The target is a ChsH2 rubredoxin-like zinc ribbon domain-containing protein from Nitrososphaerota.

Target sequence: MSFESELKKGRFAVGQCTKCNRVSWPPSESCNNCFGEMVQRPVKEPGTIIECSAIDGKAFAMAEFEGVIRILGSIPEKNLEPGHKVKITRCGFDQTPKFTFALI

Starting minibinder: MKFKFKNFEIYFEKGQDGTLYVKVEDKKRKRTLFFVVSKQNVQAYPLEGDELKEILEKLSKYISPYMVEFVIKFLEKN

Predicted complex (target, then binder):
């Protein structure tokens, strides 16, 4: 099950090792730490804004989920600061992963 | 890690699985760009392809040459 097809269905699934519990995205077939079996599950929210910026008046953020997964997404709110909590309101795939965040 | 290249200040960090997180401060155009790179995927709010390629080539001594090649090929395809 590819991460691209899951995103096209609006699902953001991460990989978690059944032996050492490490989380990664995109999911791999085996754990990069202990070679244990990986399972996919929905990402745990909320995420935290690590960095934010605007390009041509549109706001974007790098958000960190579960302390280890960082992804980029657009965000409609203004006055963003690092440390703000976010949830994912939409995800998809069009040439690249696409995410939309909302402040919590 | 941080370095300067032309009008760019480039910050990068590696995750536990080898994913590269990059922030680029473009001092000339006064904008900040981000990209996230792994073996399977690239997210970028792009610079022009040549500018990004130059930045990635300057990063090559801090990251795998395969990652640089992968990002360049991915951007050329898209």
């Amino acid at each position: 099950m590819s991460f691209e097809s899951e995103l096209k269905k609006g699902r953001f699934a991460v990989g978690q090792c059944t032996k050492c519990n490490r989380v990664s995205w995109p999911p791999s077939e085996s754990c990069n730490n202990c070679f244990g079996e990986m399972v996919q599950r929905p990402v745990k929210e909320p995420g935290t804004i690590i960095e934010c910026s605007a390009i041509d008046g549109k706001a974007f953020a790098m958000a960190e989920f579960e302390g280890v997964i960082r992804i980029l997404g657009s965000i409609p709110e203004k006055n963003l600061e690092p440390g703000h909590k976010v949830k994912i309101t939409r995800c998809g795939f069009d040439q690249t992963p696409k995410f939309t965040f909302a402040l919590i | 890690m941080k370095f300067k290249f032309k009008n760019f200040e480039i910050y990068f960090e590696k995750g536990q699985d080898g994913t590269l997180y990059v922030k680029v401060e473009d001092k000339k155009r006064k904008r900040t760009l981000f990209f996230v790179v792994s073996k399977q995927n690239v997210q970028a709010y792009p610079l022009e392809g040549d500018e990004l390629k130059e930045i990635l080539e300057k990063l090559s001594k801090y990251i795998s040459p395969y990652m640089v090649e992968f990002v360049i090929k991915f951007l050329e395809k898209n």

Every structure and binding effect described here is computed, and none has been measured.

## T32I and F34L

Both swaps sit on the binder's fourth strand. T32 rests against the target's S53 and makes a backbone hydrogen bond to it, while F34 lies across the target's E51, C52, S53, M62 and L72.

Together, the swaps improve predicted affinity, and this variant becomes the incumbent, the best design so far. I32 keeps the backbone bond, and L34 still reaches E51, S53 and L72. The binder's Y21 picks up the target's M62, though its Q16 loses a hydrogen bond to the target's R22. Aliphatic side chains may fit this surface more comfortably.

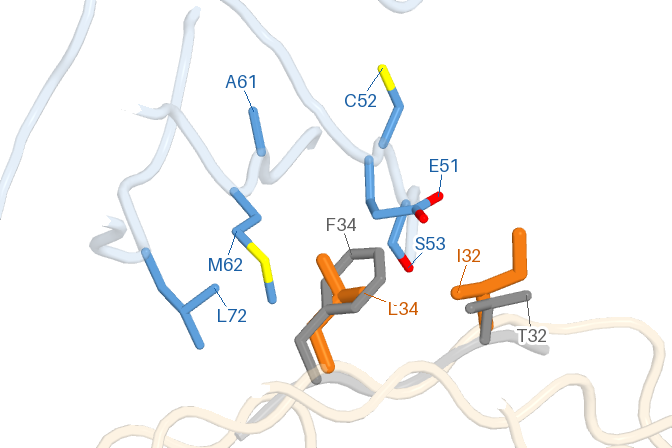
F34L and T32I near the target's E51, S53, M62 and L72, with old side chains gray, new ones orange and target residues blue. Dashes in these pictures mark polar contacts in a single prediction; the discussion ignores those that don't recur across predictions.

## K23I, F35Q and Y45F

The binder's K23, on strand three, forms a salt bridge with the target's E51. F35 only grazes the target's M62 and L72, and Y45, on strand five, leans on its F60 and L72.

The computed call is far worse, with no reliable placement on the target. Isoleucine cannot form the salt bridge, a plausible cost, though the other swaps may contribute.

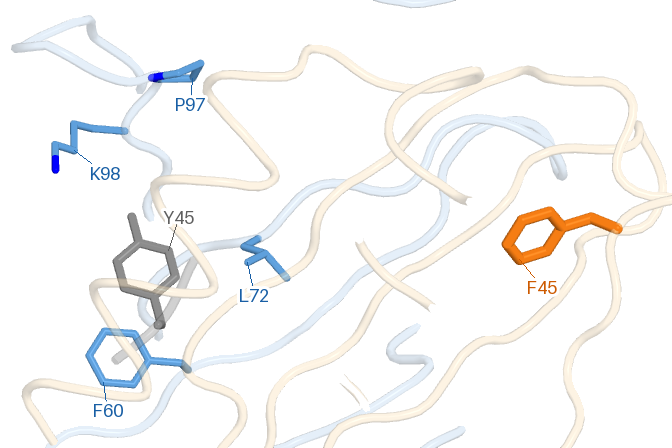
Y45F overlaid on the incumbent's pose, near the target's F60, L72 and P97.

## L34W and V36Q

These side chains project from the same face of the binder's fourth strand. L34 touches the target's E51, S53 and L72, and V36 also meets L72.

Modeling suggests a large loss of affinity and yields no dependable complex. Tryptophan may be too bulky here, and glutamine brings a polar amide to a greasy patch.

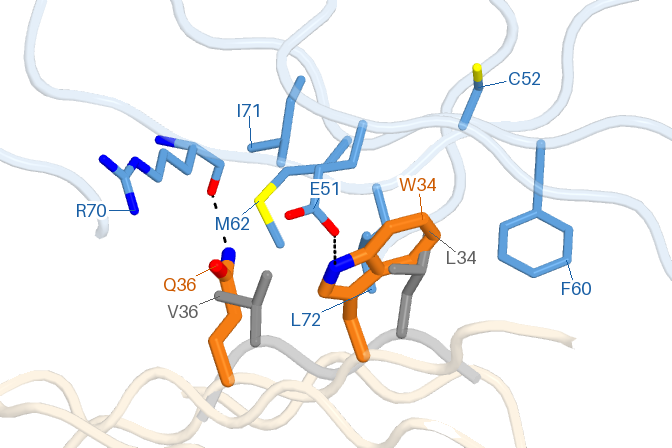
L34W and V36Q beside the target's E51, M62, R70 and L72.

## D17N, Y21S and S38T

In the binder's loops, D17 brushes the target's S24, W25 and N32, and S38 brushes its P26. Y21, on strand three, lies against the target's M62 and R70.

The trio appears beneficial to predicted binding and is carried forward. N17 hydrogen-bonds to N32, S21 hydrogen-bonds to R70 while still touching M62, and T38 settles onto P26. The binder's V36, Q40 and N41 also gain the target's M62, F3 and W25, respectively. Removing the large ring may let the surfaces close up, but the credit cannot be divided.

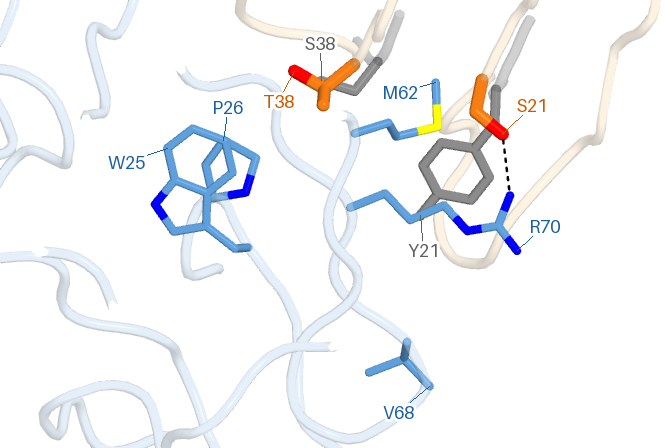
Y21S and S38T with the target's W25, P26, M62 and R70.

## V22I and L33Y

The binder's V22, on strand three, scarcely reaches the target's M62, and L33, on strand four, has no consistent partner on the target.

In simulations, this variant binds far less favorably than the incumbent and has no trustworthy pose. The contacts do not explain why. Larger side chains might disturb the binder's own packing.

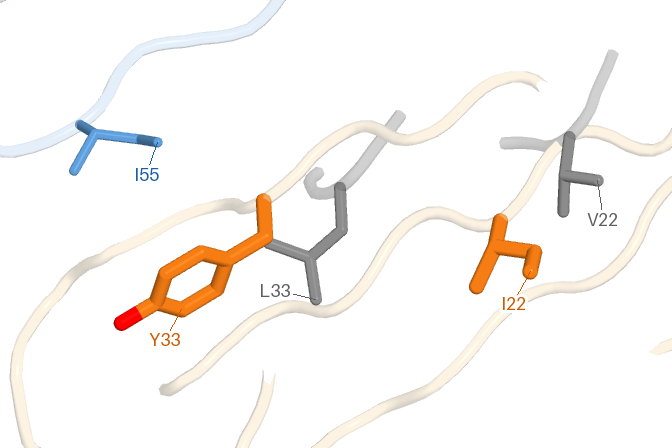
L33Y and V22I shown with the target's I55.

## V36I and Q40K

The binder's V36 now sits against the target's M62, R70 and L72. Q40, in the loop that follows, touches the target's F3 and P26.

Predicted binding moves upward, giving a new incumbent. I36 keeps valine's partners and adds the target's I71, while K40 keeps glutamine's and hydrogen-bonds to the backbone of the target's P27. A little extra hydrophobic reach and a long hydrogen-bond donor could both help. They appear to outweigh the binder's Q43 losing its backbone bond to the target's P97 and its contact with F99.

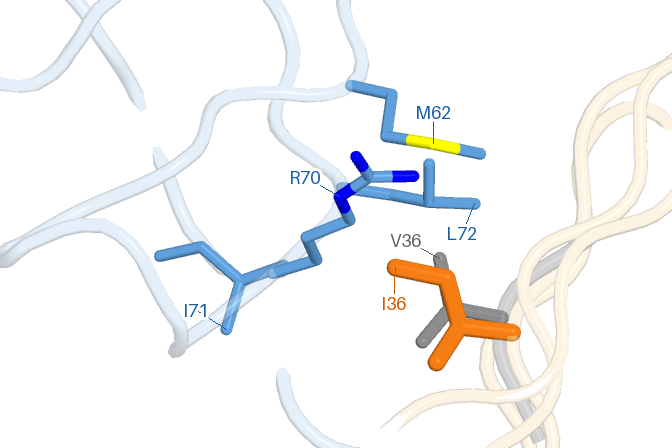
V36I among the target's M62, R70, I71 and L72.

## F35L, N41T and V42I

On the binder's fifth strand, N41 nestles against the target's F3, W25 and P97, and V42 skims its T96 and P97. F35 has only marginal contact with the target's M62 and L72.

These swaps raise predicted affinity, and all are kept. Each new residue has the same partners as before. Elsewhere, the binder's Q43 recovers the P97 bond and F99 contact, while L34 slips off the target's E51 and C52. Threonine and isoleucine favor strands, so they may steady the segment that presents Q43.

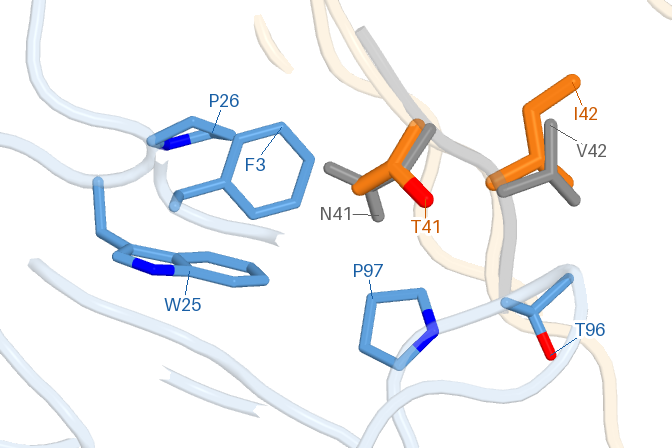
N41T and V42I near the target's F3, W25, T96 and P97.

## R31D, L35M and I36N

Along the binder's fourth strand, R31 rests on the target's I55, L35 hardly meets its M62 and L72, and I36 contacts its M62, R70, I71 and L72.

The prediction is much worse, with no convincing pose. As with V36Q, an amide lands on a largely hydrophobic patch, which makes position 36 a suspect. Neither variant tests it alone.

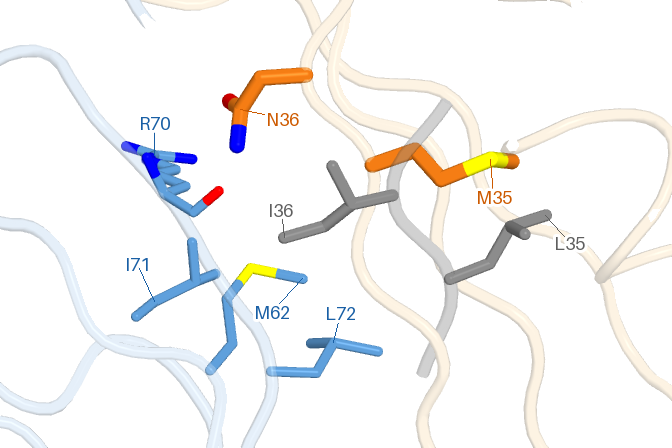
I36N and L35M overlaid on the incumbent's pose, with the target's M62, R70, I71 and L72.

## T41M and Y45I

Both positions lie on the binder's fifth strand. T41 touches the target's F3, W25 and P97, and Y45 touches its F60 and L72.

Modeling suggests the binder roughly retains its affinity, so the incumbent stays. M41 adds the target's P26 and I45 keeps tyrosine's partners, but the binder's I36 loses the target's I71. Both sites seem to tolerate other nonpolar shapes, unless a gain and a loss cancel.

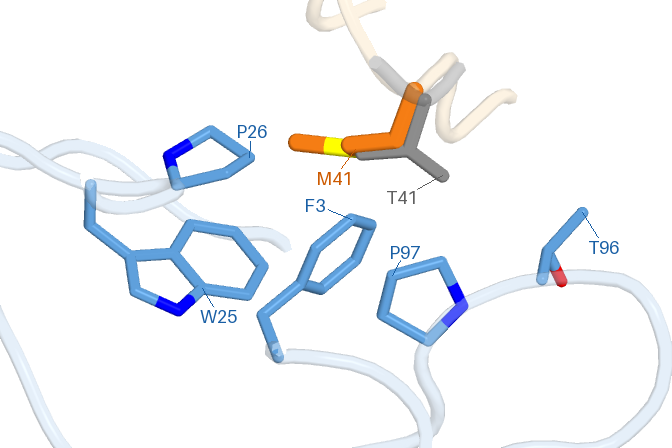
T41M beside the target's F3, W25, P26 and P97.

## E13K, L34A and N78E

The binder's E13, on strand two, makes a salt bridge with the target's R70. L34 contacts the target's S53, A61 and L72, and the terminal N78 only glances off its Q95.

The combination appears highly detrimental to predicted binding, and its placement is uncertain. Lysine would put a positive charge beside R70, and alanine would probably leave a gap over L72. Either could be enough.

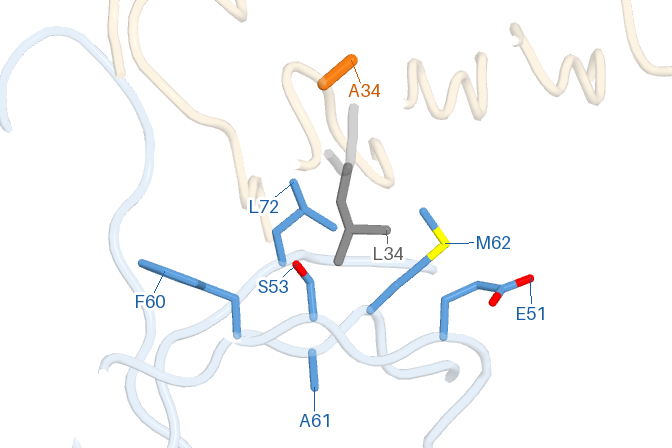
L34A overlaid on the incumbent's pose, near the target's S53, A61, M62 and L72.

## G15D and T41G

The binder's G15, on strand two, makes no lasting contact with the target. T41 fits against the target's F3, W25 and P97.

The simulated variant binds much less favorably than the incumbent, without a credible pose. Asparagine, threonine and methionine all offer a side chain at 41, whereas glycine offers none and may loosen the strand. The aspartate could also strain the fold.

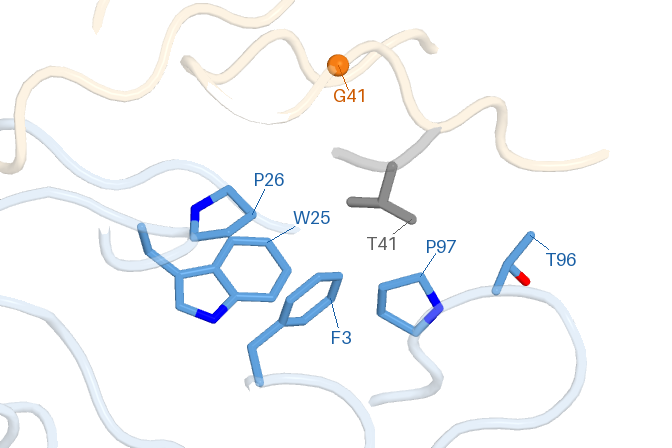
T41G overlaid on the incumbent's pose, with the target's F3, W25 and P97.

## Q43D

The binder's Q43, on strand five, hydrogen-bonds to the backbone of the target's L72 and P97, and lies against both residues and F99.

Predicted binding drops steeply, and no reliable complex emerges. Here a single swap is responsible. Aspartate is shorter, charged and normally unable to donate hydrogen bonds, so it probably cannot replace an amide that bridges backbone groups in nonpolar surroundings.

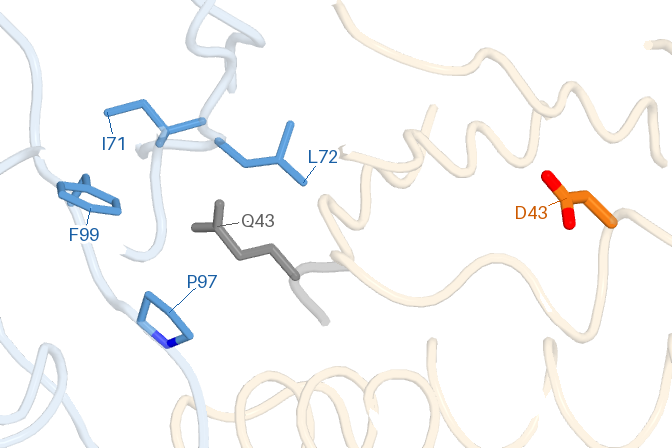
Q43D overlaid on the incumbent's pose, among the target's I71, L72, P97 and F99.

## K23R, I32L and Q43R

The binder's K23 pairs with the target's E51, I32 holds its S53 through packing and a backbone bond, and Q43 bridges its L72 and P97.

With these swaps, predicted affinity is severely compromised and the pose is unresolved. The first two are chemically mild, so suspicion falls on R43. Arginine can donate hydrogen bonds, but may be too long and too charged for this site.

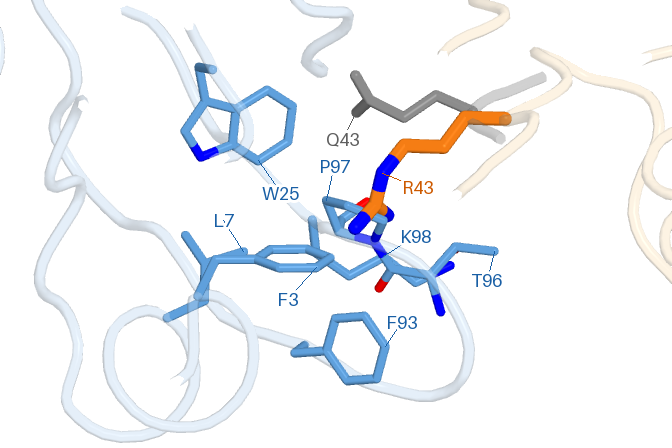
Q43R overlaid on the incumbent's pose, near the target's F3, W25, T96 and P97.

## K23E, L34F and I36L

This variant changes the binder's K23, salt-bridged to the target's E51, along with L34 and I36, which both touch the target's L72.

The modeled verdict is far worse, with no settled binding mode. Glutamate should repel E51. The starting design accommodated F34, so the charge reversal is the likelier cause, although the reshaped hydrophobic pair may also fit poorly.

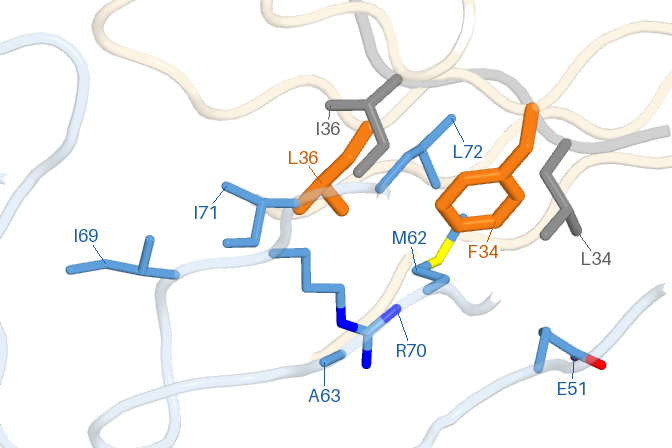
I36L and L34F overlaid on the incumbent's pose, with the target's E51, M62, R70 and L72.

## T38G and Q43S

The binder's loop residue T38 leans on the target's P26, while Q43 bonds to the backbone of its L72 and P97.

Modeling suggests a major loss of affinity and cannot place the binder with confidence. Serine is neutral but probably too short to span glutamine's partners. Glycine also removes the side chain that met P26.

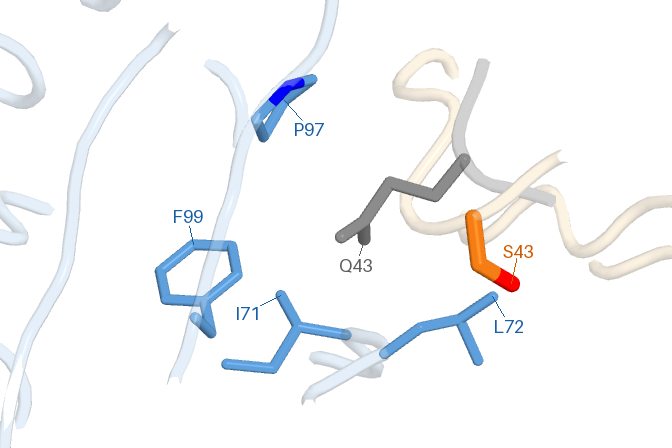
Q43S overlaid on the incumbent's pose, beside the target's L72, P97 and F99.

## Y45M

The binder's Y45, on strand five, lies against the target's F60 and L72.

This swap appears beneficial to computed binding, and the variant takes over as incumbent. M45 keeps both partners and extends to the target's G73 and S74, while the binder's L34 gains the target's E51, F60 and M62. Flexible methionine may follow this surface more closely than a rigid ring or the branched isoleucine tried earlier.

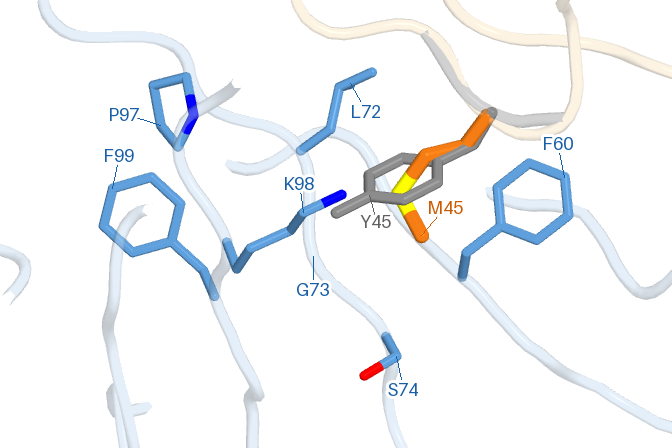
Y45M with the target's F60, L72, G73 and S74.

## Q16Y and V22W

The binder's Q16, on strand two, touches the target's R22, and V22 only brushes its M62.

In simulations, the variant binds far less favorably than the incumbent. Y16 keeps R22 and adds the target's V68, W22 remains peripheral, and the binder's N17 loses its hydrogen bond to the target's N32. That hardly explains so large a drop. Both variants that enlarge V22 fare badly, hinting at crowding within the binder.

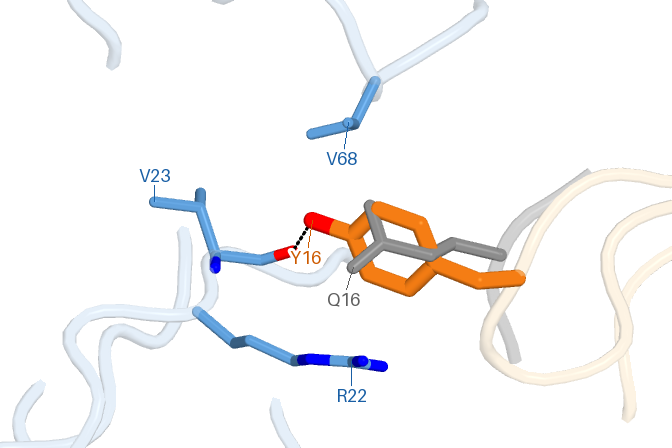
Q16Y beside the target's R22, V23 and V68.

## S21A and R31K

The binder's S21 touches the target's M62 and hydrogen-bonds to its R70. R31 lies on the target's I55.

Predicted binding heads sharply downward. A21 still meets M62, K31 still meets I55, and the binder's Q16 gains the target's V68, but the bond to R70 is gone. With a small residue at 21, the hydroxyl may matter considerably, though R31K could share the blame.

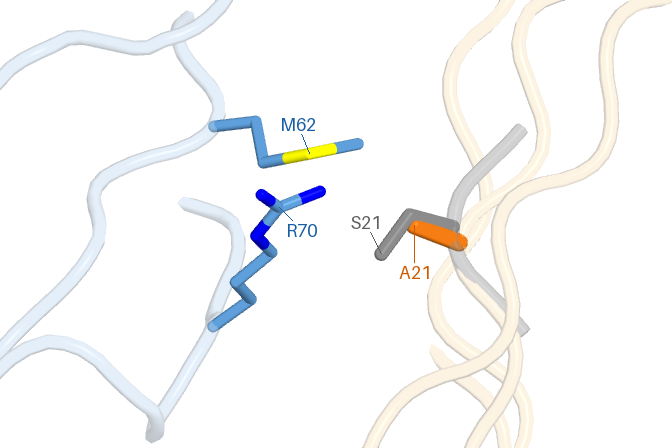
S21A near the target's M62 and R70.

## The final design

The overall best is the Y45M variant, which also carries D17N, Y21S, T32I, F34L, F35L, V36I, S38T, Q40K, N41T and V42I. It is predicted to bind far better than the starting design, with a confidently modeled interface.

Final sequence: MKFKFKNFEIYFEKGQNGTLSVKVEDKKRKRILLLIVTKKTIQAMPLEGDELKEILEKLSKYISPYMVEFVIKFLEKN

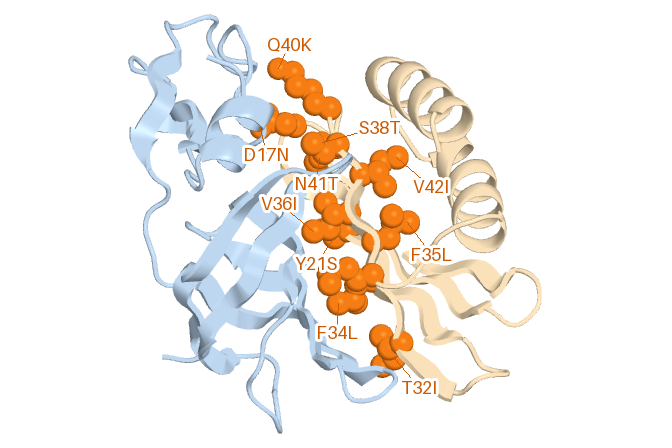
The whole final complex, with the target pale blue, the binder pale orange and side chains that differ from the start as orange spheres.

## What this target wants

The predictions favor medium-sized nonpolar side chains over the target's F60, M62 and L72: leucine at binder position 34, isoleucine at 36 and methionine at 45. Nearby, the binder's I32 holds the target's S53 through its backbone. Glutamine is favored at binder position 43, where it bonds to the target's backbone at L72 and P97. The clearest single-swap evidence is for Q43 and M45, since other preferences rest on combined swaps.

Around that center, the models favor complementary partners: the binder's E13 and S21 for the target's R70, K23 for its E51, and N17 for its N32. The binder's T38, K40 and T41 cover the target's F3, W25, P26 and P97.

The predictions argue against reversing the charge at binder positions 13 or 23, replacing Q43, putting an amide at 36, using tryptophan or alanine at 34, and placing glycine at 38 or 41. They also suggest caution about enlarging residues such as the binder's V22, even when these hardly touch the target.